User: A tryptophan sits on a strand in the binding site of my target, an RNA-binding protein or one domain of it. How does my 94-residue minibinder meet it?

Target: MGDLWLGNIDEDTTDDEIREFLCKYGFPSFDSIKRVPGTGERPAAVVTFDSVEPHVLRRFQPRLHNMLWKDRKLVVQVMPERHEH

Starting design: SLESNIKMRKEVGELIDELIKDVGELAKNAKTKRKKKDYKKARKILIEARKKIFKLSLWELHLALKIAAEAAAGKNKEKFEEIFQIINEEDEKQ

Folding the sequences together gives this model.
């Protein structure tokens, strides 16, 4: 299971638009997405891939990090592995 | 290892102490009410993470610090990135 941090996404961007964008750049379709409150003027989300490990996500991350998307410089970072039971 | 995890948390805690000080100065000197509010929120998150530094999972610690970094609007980017690198290195050992 791997989690991807997406920061500085446009506030009006839908979950489907995020899915299509990530898939366009080689990610599988995510299994869940959570919007993260408290990030000020930089809306953010955590995207979860049930069957993709963090080390795999790290191979794709540089392709997207700092890319301009909807006139915003996108933050893409891989979260550490969750402690699962 | 347990020793590696404890060492990482001590090191990250010291960097968080520095961030609390730096972000506090940003809030004090903020030119807008919105930036001041966001910096204060970042500072509050950092203080709570510092208090729980030995109780939070790596994922929870990273999440809190990501939220704080975004609320700080890119300020102190190098110090936040140093912390994320330390956490990622510990995660890769496990």
């Amino acid at each position: 299971m791997g989690d991807l941090w997406l920061g500085n996404i446009d506030e009006d961007t839908t979950d489907d638009e995020i899915r299509e964008f990530l898939c366009k750049y080689g990610f599988p379709s995510f299994d869940s997405i959570k919007r993260v409150p408290g990030t000020g003027e930089r809306p953010a989300a955590v995207v979860t891939f049930d069957s993709v490990e963090p080390h795999v996500l790290r191979r794709f991350q540089p392709r997207l990090h700092n890319m301009l998307w909807k006139d915003r410089k996108l933050v893409v970072q891989v979260m550490p592995e969750r402690h699962e039971h | 290892s347990l020793e590696s995890n404890i060492k990482m948390r001590k090191e990250v805690g010291e960097l968080i102490d520095e961030l609390i000080k730096d972000v506090g100065e940003l809030a004090k000197n903020a030119k807008t009410k919105r930036k001041k509010k966001d910096y204060k929120k970042a500072r509050k998150i950092l203080i709570e993470a510092r208090k729980k530094i030995f109780k939070l999972s790596l994922w929870e610690l990273h999440l809190a610090l990501k939220i704080a970094a975004e609320a700080a609007a890119g300020k102190n980017k190098e110090k936040f990135e140093e912390i994320f690198q330390i956490i990622n290195e510990e995660d890769e050992k496990q």

Model: That is target Trp5, met by Leu63, Lys66, Ile67 and Glu70 of the binder's third helix. The same helix covers target Met79 and Pro80, while the second helix faces the target's Gly38 to Glu41 loop and the fourth reaches target Arg58. All structures and effects on binding here are computed predictions, not measurements.

User: How would E70P change the interaction with the target?

Model: It is predicted to weaken it greatly. Binder Glu70 hydrogen-bonds to target Trp5 and forms a salt bridge with Arg42. Proline does neither, only grazing target Thr39, and probably distorts the third helix too. New backbone hydrogen bonds to Thr39 apparently cannot compensate.

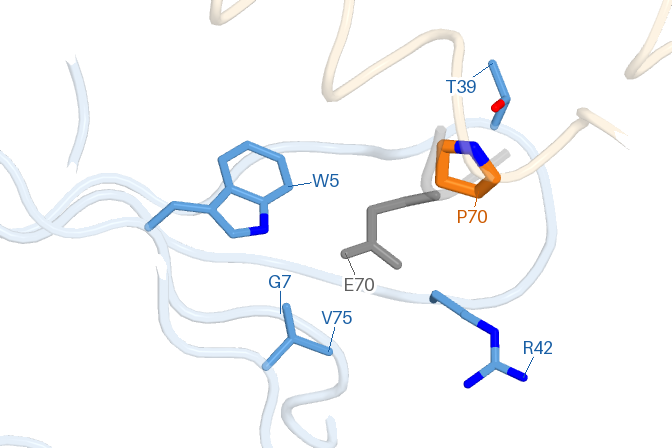
E70P, with the old side chain gray, the new one orange, and target residues including Trp5, Thr39 and Arg42 blue. Here and below, any dashes link polar atoms that lie close in one sampled model; the text follows the consensus of the predictions, so the two can differ.

User: Could D38Y+K41Q weaken the interaction?

Model: Unlikely; predicted binding stays similar. On the second helix, Tyr38 removes a negative charge near target Glu41 and rests against that residue and Gly40. Binder Gln41, however, loses most of the lysine's contact with target Gly38. The effects may cancel or both be small, and neither substitution is kept.

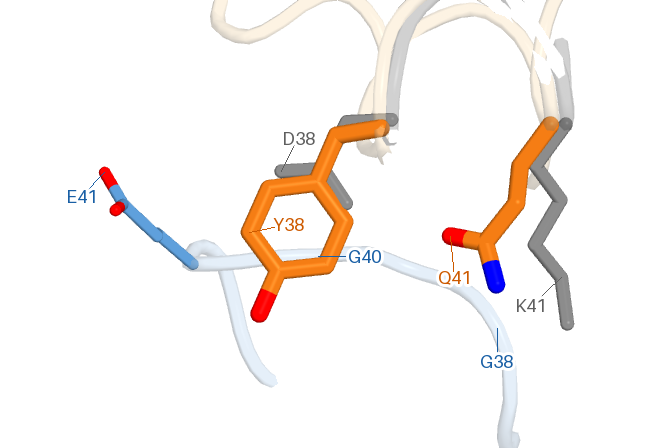
D38Y+K41Q beside target Gly38, Gly40 and Glu41.

User: What is the expected affinity change for A73V+E92Y?

Model: None to speak of is predicted. Binder loop position 73 only brushes target Arg42 with either side chain. On the fourth helix, Tyr92 lies against target Arg58 and hydrogen-bonds to it, where glutamate made little contact. The contacts don't explain why that brings no benefit.

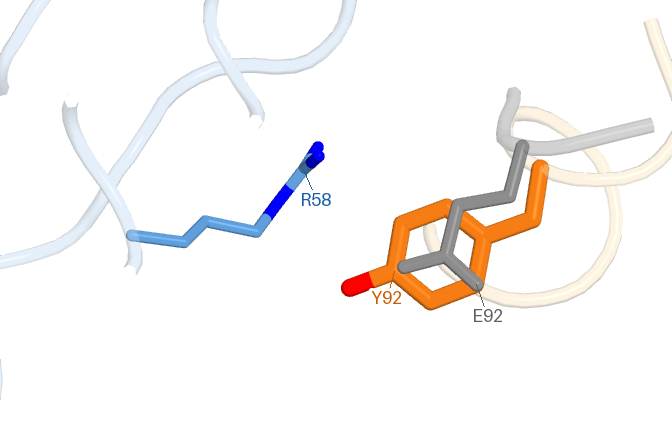
E92Y beside target Arg58.

User: Does the R34Y variant bind more tightly than the running best, still the starting design?

Model: No, far less tightly, by prediction. Arg34, on the binder's second helix, hydrogen-bonds to the backbone of target Gly40 and lies along Glu41. A flexible, positive side chain plausibly suits that spot, but the tyrosine variant cannot be placed reliably, so its contacts are unknown.

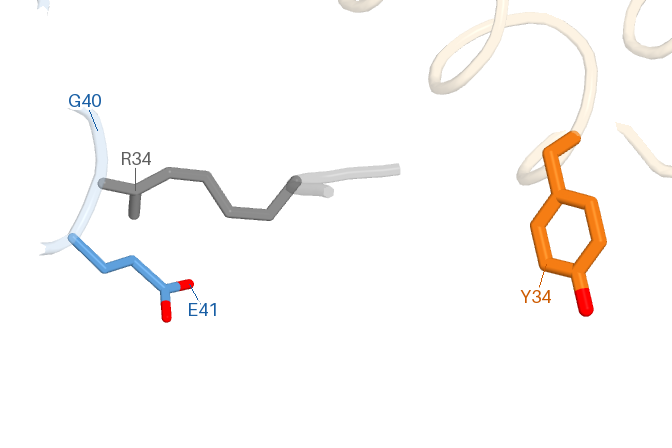
R34Y laid onto the earlier design's pose, with target Gly40 and Glu41.

User: Quick sanity check on W59V: gain, loss, or wash?

Model: A large predicted loss. Trp59, on the binder's third helix, hydrogen-bonds to target Asp3 and spreads over Met79 and Arg82. The variant's binding geometry is uncertain, but valine presumably lacks the reach, and its side chain cannot donate a hydrogen bond.

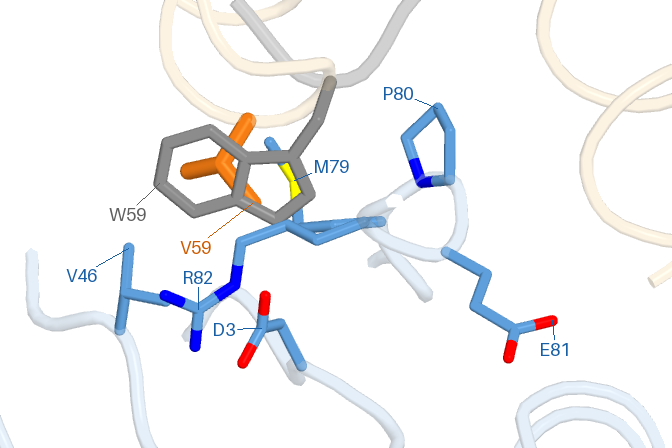
W59V with target Asp3, Met79, Pro80 and Arg82.

User: How would H62F change the interaction?

Model: It is predicted to strengthen it greatly, and this variant becomes the running best. His62, on the binder's third helix, contacts target Met79 and Pro80. Phenylalanine keeps both and adds Gln77. Its larger, nonpolar ring is probably a better match for the greasy methionine and proline surface.

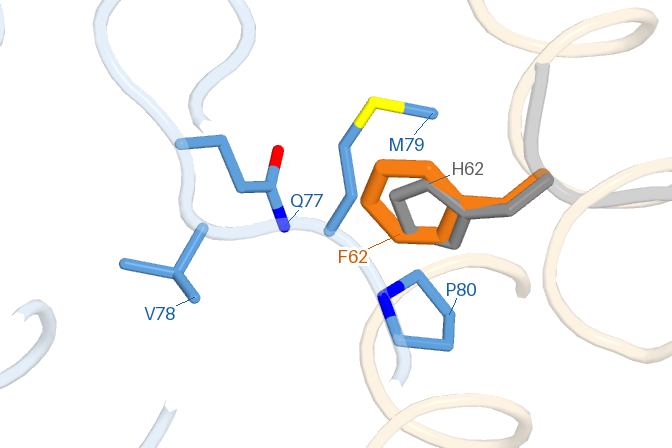
H62F with target Gln77, Met79 and Pro80.

User: Could K77E weaken the interaction?

Model: Unlikely; it is expected to stay similar. Lys77, on the binder's fourth helix, sits near the equally positive target Lys73. Glutamate removes that pairing but finds no stable partner, which suggests the repulsion costs little. The running best is unchanged.

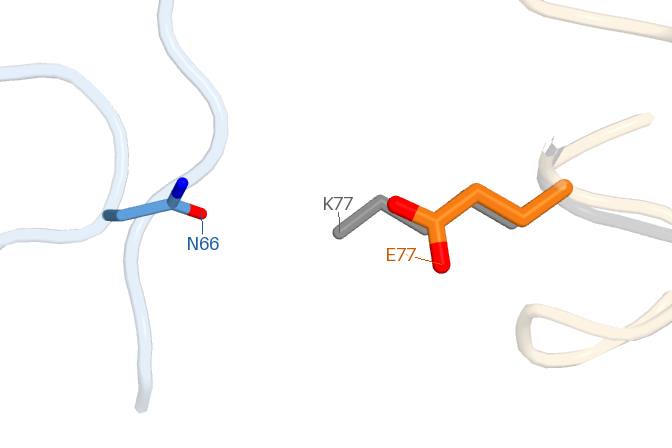
K77E with target Asn66.

User: What affinity change is expected for A71L+K77E?

Model: A predicted increase, so both join H62F in the running best. Ala71, on the binder's third helix, only skims target Gly38, Thr39 and Gly40, whereas leucine settles against Thr39. Binder Glu70 gains contact with target Gly7, although binder Lys41 and Ile67 leave target Gly38, and Ile67 also leaves Trp5. Binder Glu77 still lacks a stable partner and made no difference alone, so leucine's extra reach is the likelier cause.

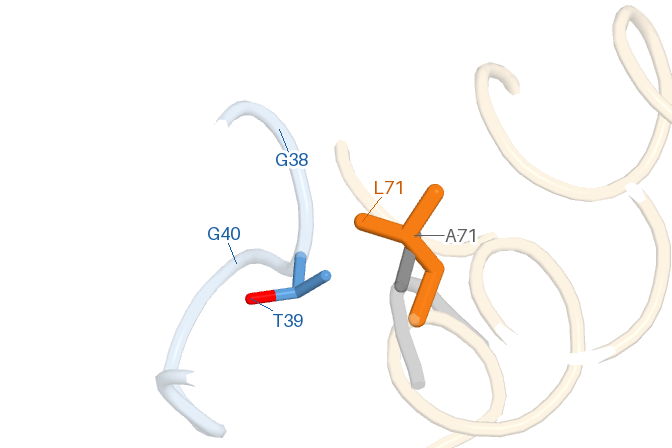
A71L with target Gly38, Thr39 and Gly40.

User: Does T32S+N88Q bind more tightly than the running best?

Model: No, about as tightly in the prediction, so it is set aside. Binder loop position 32 has no lasting target contact either way. On the fourth helix, Gln88 leans on target Arg58, which asparagine only brushed, but this conservative extension seems to add little.

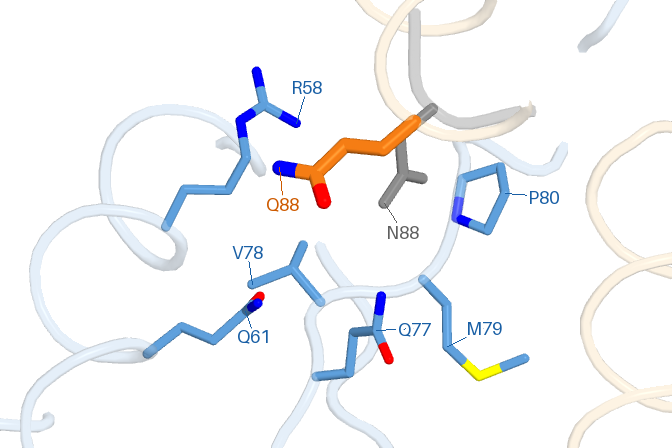
N88Q with target Arg58, Gln77, Val78 and Pro80.

User: Quick check on R34L+L58G: gain, loss, or wash?

Model: A large computed loss. In the running best, binder Arg34 forms a salt bridge with target Glu41, and binder Leu58 rests on target Pro80. Leucine at 34 removes the charge, while glycine at 58 removes a side chain and may loosen the third helix. No dependable arrangement emerges for this variant, and the blame cannot be divided.

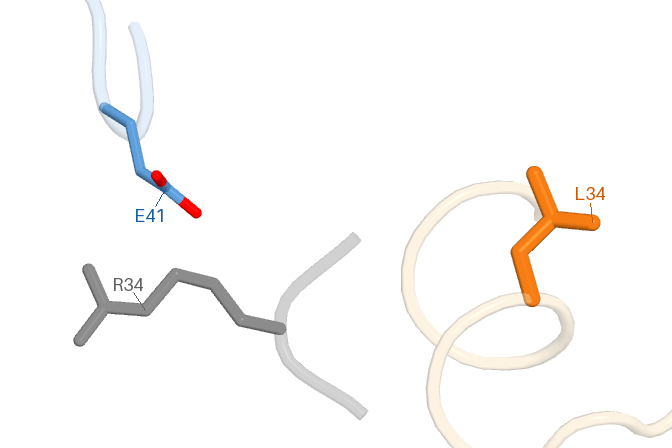
R34L laid onto the earlier design's pose, with target Glu41.

User: How would I87K change the interaction?

Model: It is predicted to weaken it sharply. Ile87, on the binder's fourth helix, lightly touches target Pro80. Lysine makes fuller contact there but brings a positive charge close to target Arg58. Binder Glu92 loses its salt bridge to that arginine, and binder Asp91 loses its hold on target Pro80 and the Glu81 backbone. This disruption probably outweighs new contacts with target Glu84 and His85.

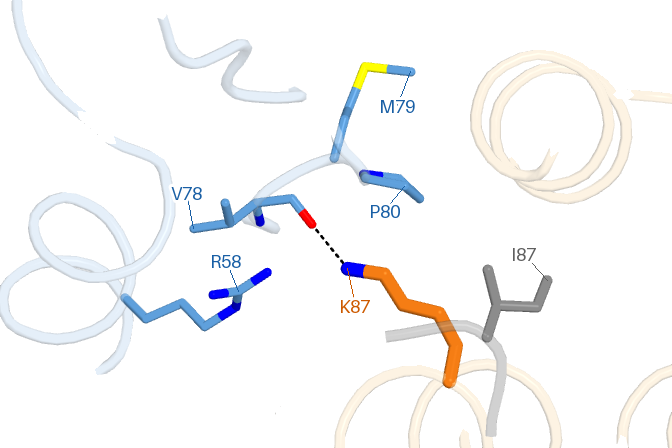
I87K with target Arg58, Val78, Met79 and Pro80.

User: Could I67L+D91N weaken the interaction?

Model: Yes, weaker binding is predicted. On the third helix, Leu67 keeps isoleucine's contact with target Val36 but loses Thr39. On the fourth, Asn91 still meets target Pro80 and the Glu81 backbone but, being neutral, gives up the salt bridge to Arg58. Either loss could be responsible.

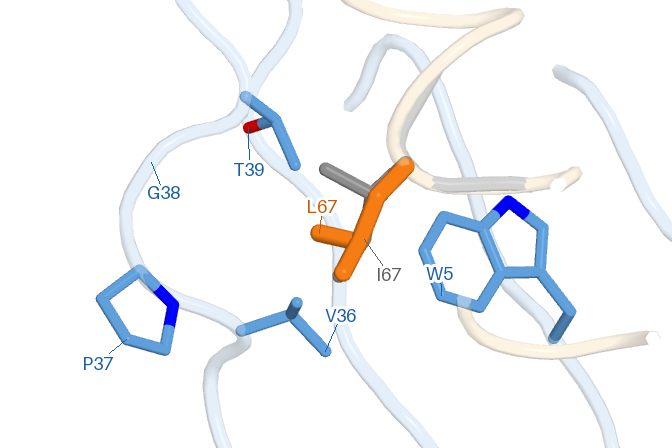
I67L with target Trp5, Val36 and Thr39.

User: What is the expected affinity change for E70D?

Model: A large predicted decrease. Binder Asp70 keeps the charge and still touches target Thr39 and Arg42, but the hydrogen bond to Trp5, the salt bridge to Arg42 and the contact with Gly7 all go. Being one carbon shorter, it apparently cannot put its carboxylate where glutamate does.

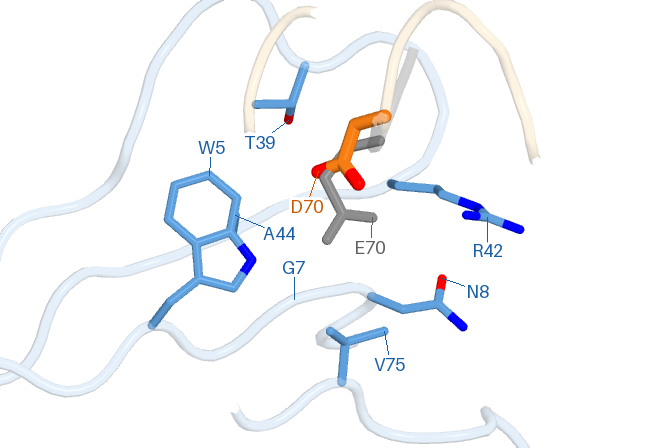
E70D with target Trp5, Gly7, Thr39 and Arg42.

User: Does E70I bind more tightly than the running best?

Model: No, it is modelled as binding far less tightly. Isoleucine still lies against target Trp5, Thr39 and Arg42, but offers no hydrogen bond or salt bridge. Together with proline and aspartate, this suggests that binder position 70 needs both glutamate's length and its carboxylate.

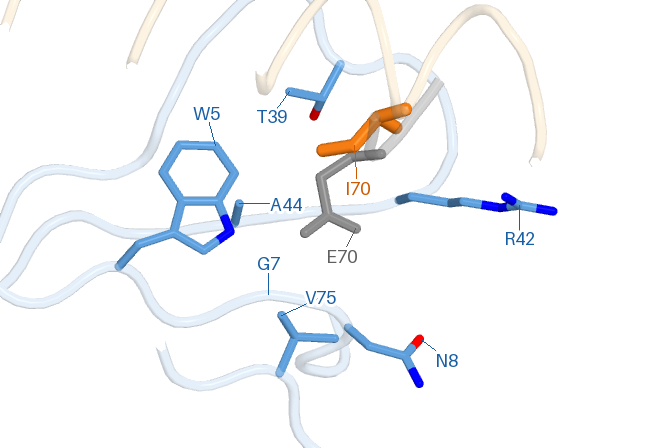
E70I with target Trp5, Gly7, Thr39 and Arg42.

User: And W59R+E81T: gain, loss, or wash?

Model: A predicted wash, so neither is kept. Binder Arg59 covers target Met79 and Arg82 as tryptophan did, forms a salt bridge with Asp3 and hydrogen-bonds to the Pro80 backbone. Against that, its charge sits near target Arg82, and binder Leu58 loses target Pro80. On the fourth helix, Thr81 gives up only faint contacts with target His65 and Gln77. Arginine seems to supply the reach and hydrogen bonding that valine lacks, though it is not tested alone.

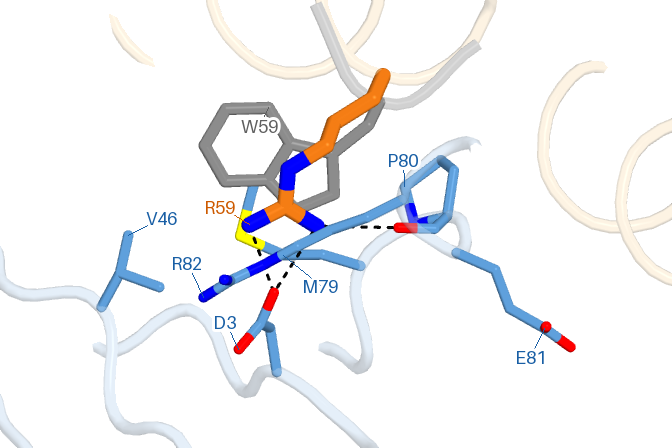
W59R with target Asp3, Met79, Pro80 and Arg82.

User: How would D38N+I67H change the interaction?

Model: It is expected to weaken it. Binder Asn38 removes a like charge near target Glu41 but makes only glancing contact. Binder His67 keeps target Thr39 and hydrogen-bonds to the Gly38 backbone, yet loses Val36. Giving up that nonpolar contact may be the cost, although the pair leaves the cause open.

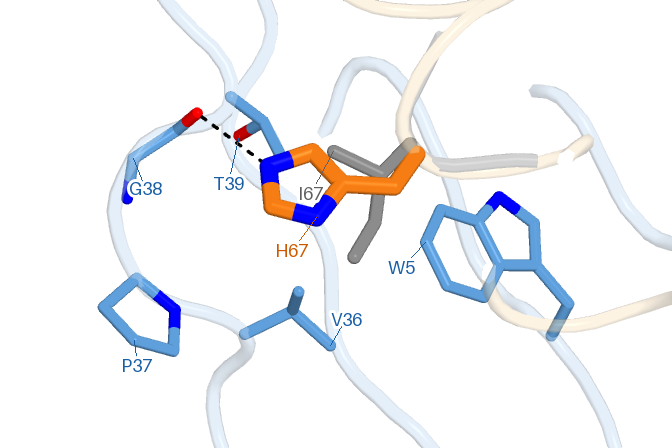
I67H with target Val36, Gly38 and Thr39.

User: Could K66A weaken the interaction?

Model: Unlikely; it is predicted to strengthen it, and it joins the running best. Lys66, on the binder's third helix, lies against target Trp5 and hydrogen-bonds to Gln77. Alanine keeps only the Trp5 contact, but other binder residues gain: Trp59 reaches target Pro80, Ile67 regains target Trp5, and Glu77 forms a salt bridge with target Lys73. The small, helix-friendly side chain may let the binder seat better.

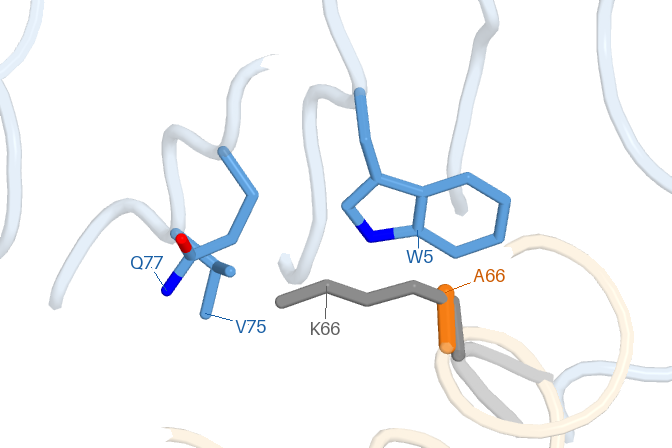
K66A with target Trp5, Val75 and Gln77.

User: Which design is best overall?

Model: The one carrying H62F+K66A+A71L+K77E. Its predicted binding is far better than the starting design's, and its interface is modelled with confidence.

Final design: SLESNIKMRKEVGELIDELIKDVGELAKNAKTKRKKKDYKKARKILIEARKKIFKLSLWELFLALAIAAELAAGKNEEKFEEIFQIINEEDEKQ

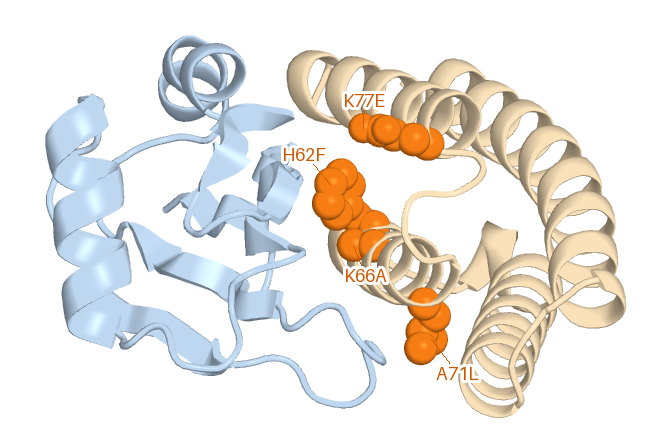
The final complex, with the target pale blue, the binder pale orange and the side chains of H62F+K66A+A71L+K77E as orange spheres.

User: What does this target want from a binder?

Model: The predictions favor an interface carried by the binder's third helix. That means glutamate at 70 to link target Trp5 and Arg42, phenylalanine at 62 over target Met79 and Pro80, and a large hydrogen-bond donor at 59 facing target Asp3, either tryptophan or possibly arginine. They also favor a small alanine at 66 against target Trp5 and, on evidence from paired substitutions, isoleucine at 67 and leucine at 71 along the target's Val36 to Thr39 loop.

On the flanks, they favor complementary charges: binder Arg34 beside target Glu41, and probably binder Asp91 and Glu92 around target Arg58. They argue against shortening or neutralizing binder Glu70, a small side chain at 59, tyrosine at 34, and a positive charge at 87 near target Arg58. Extra contacts at the rim, as tyrosine makes at binder position 38 or 92, bring no predicted gain in the pairs tried.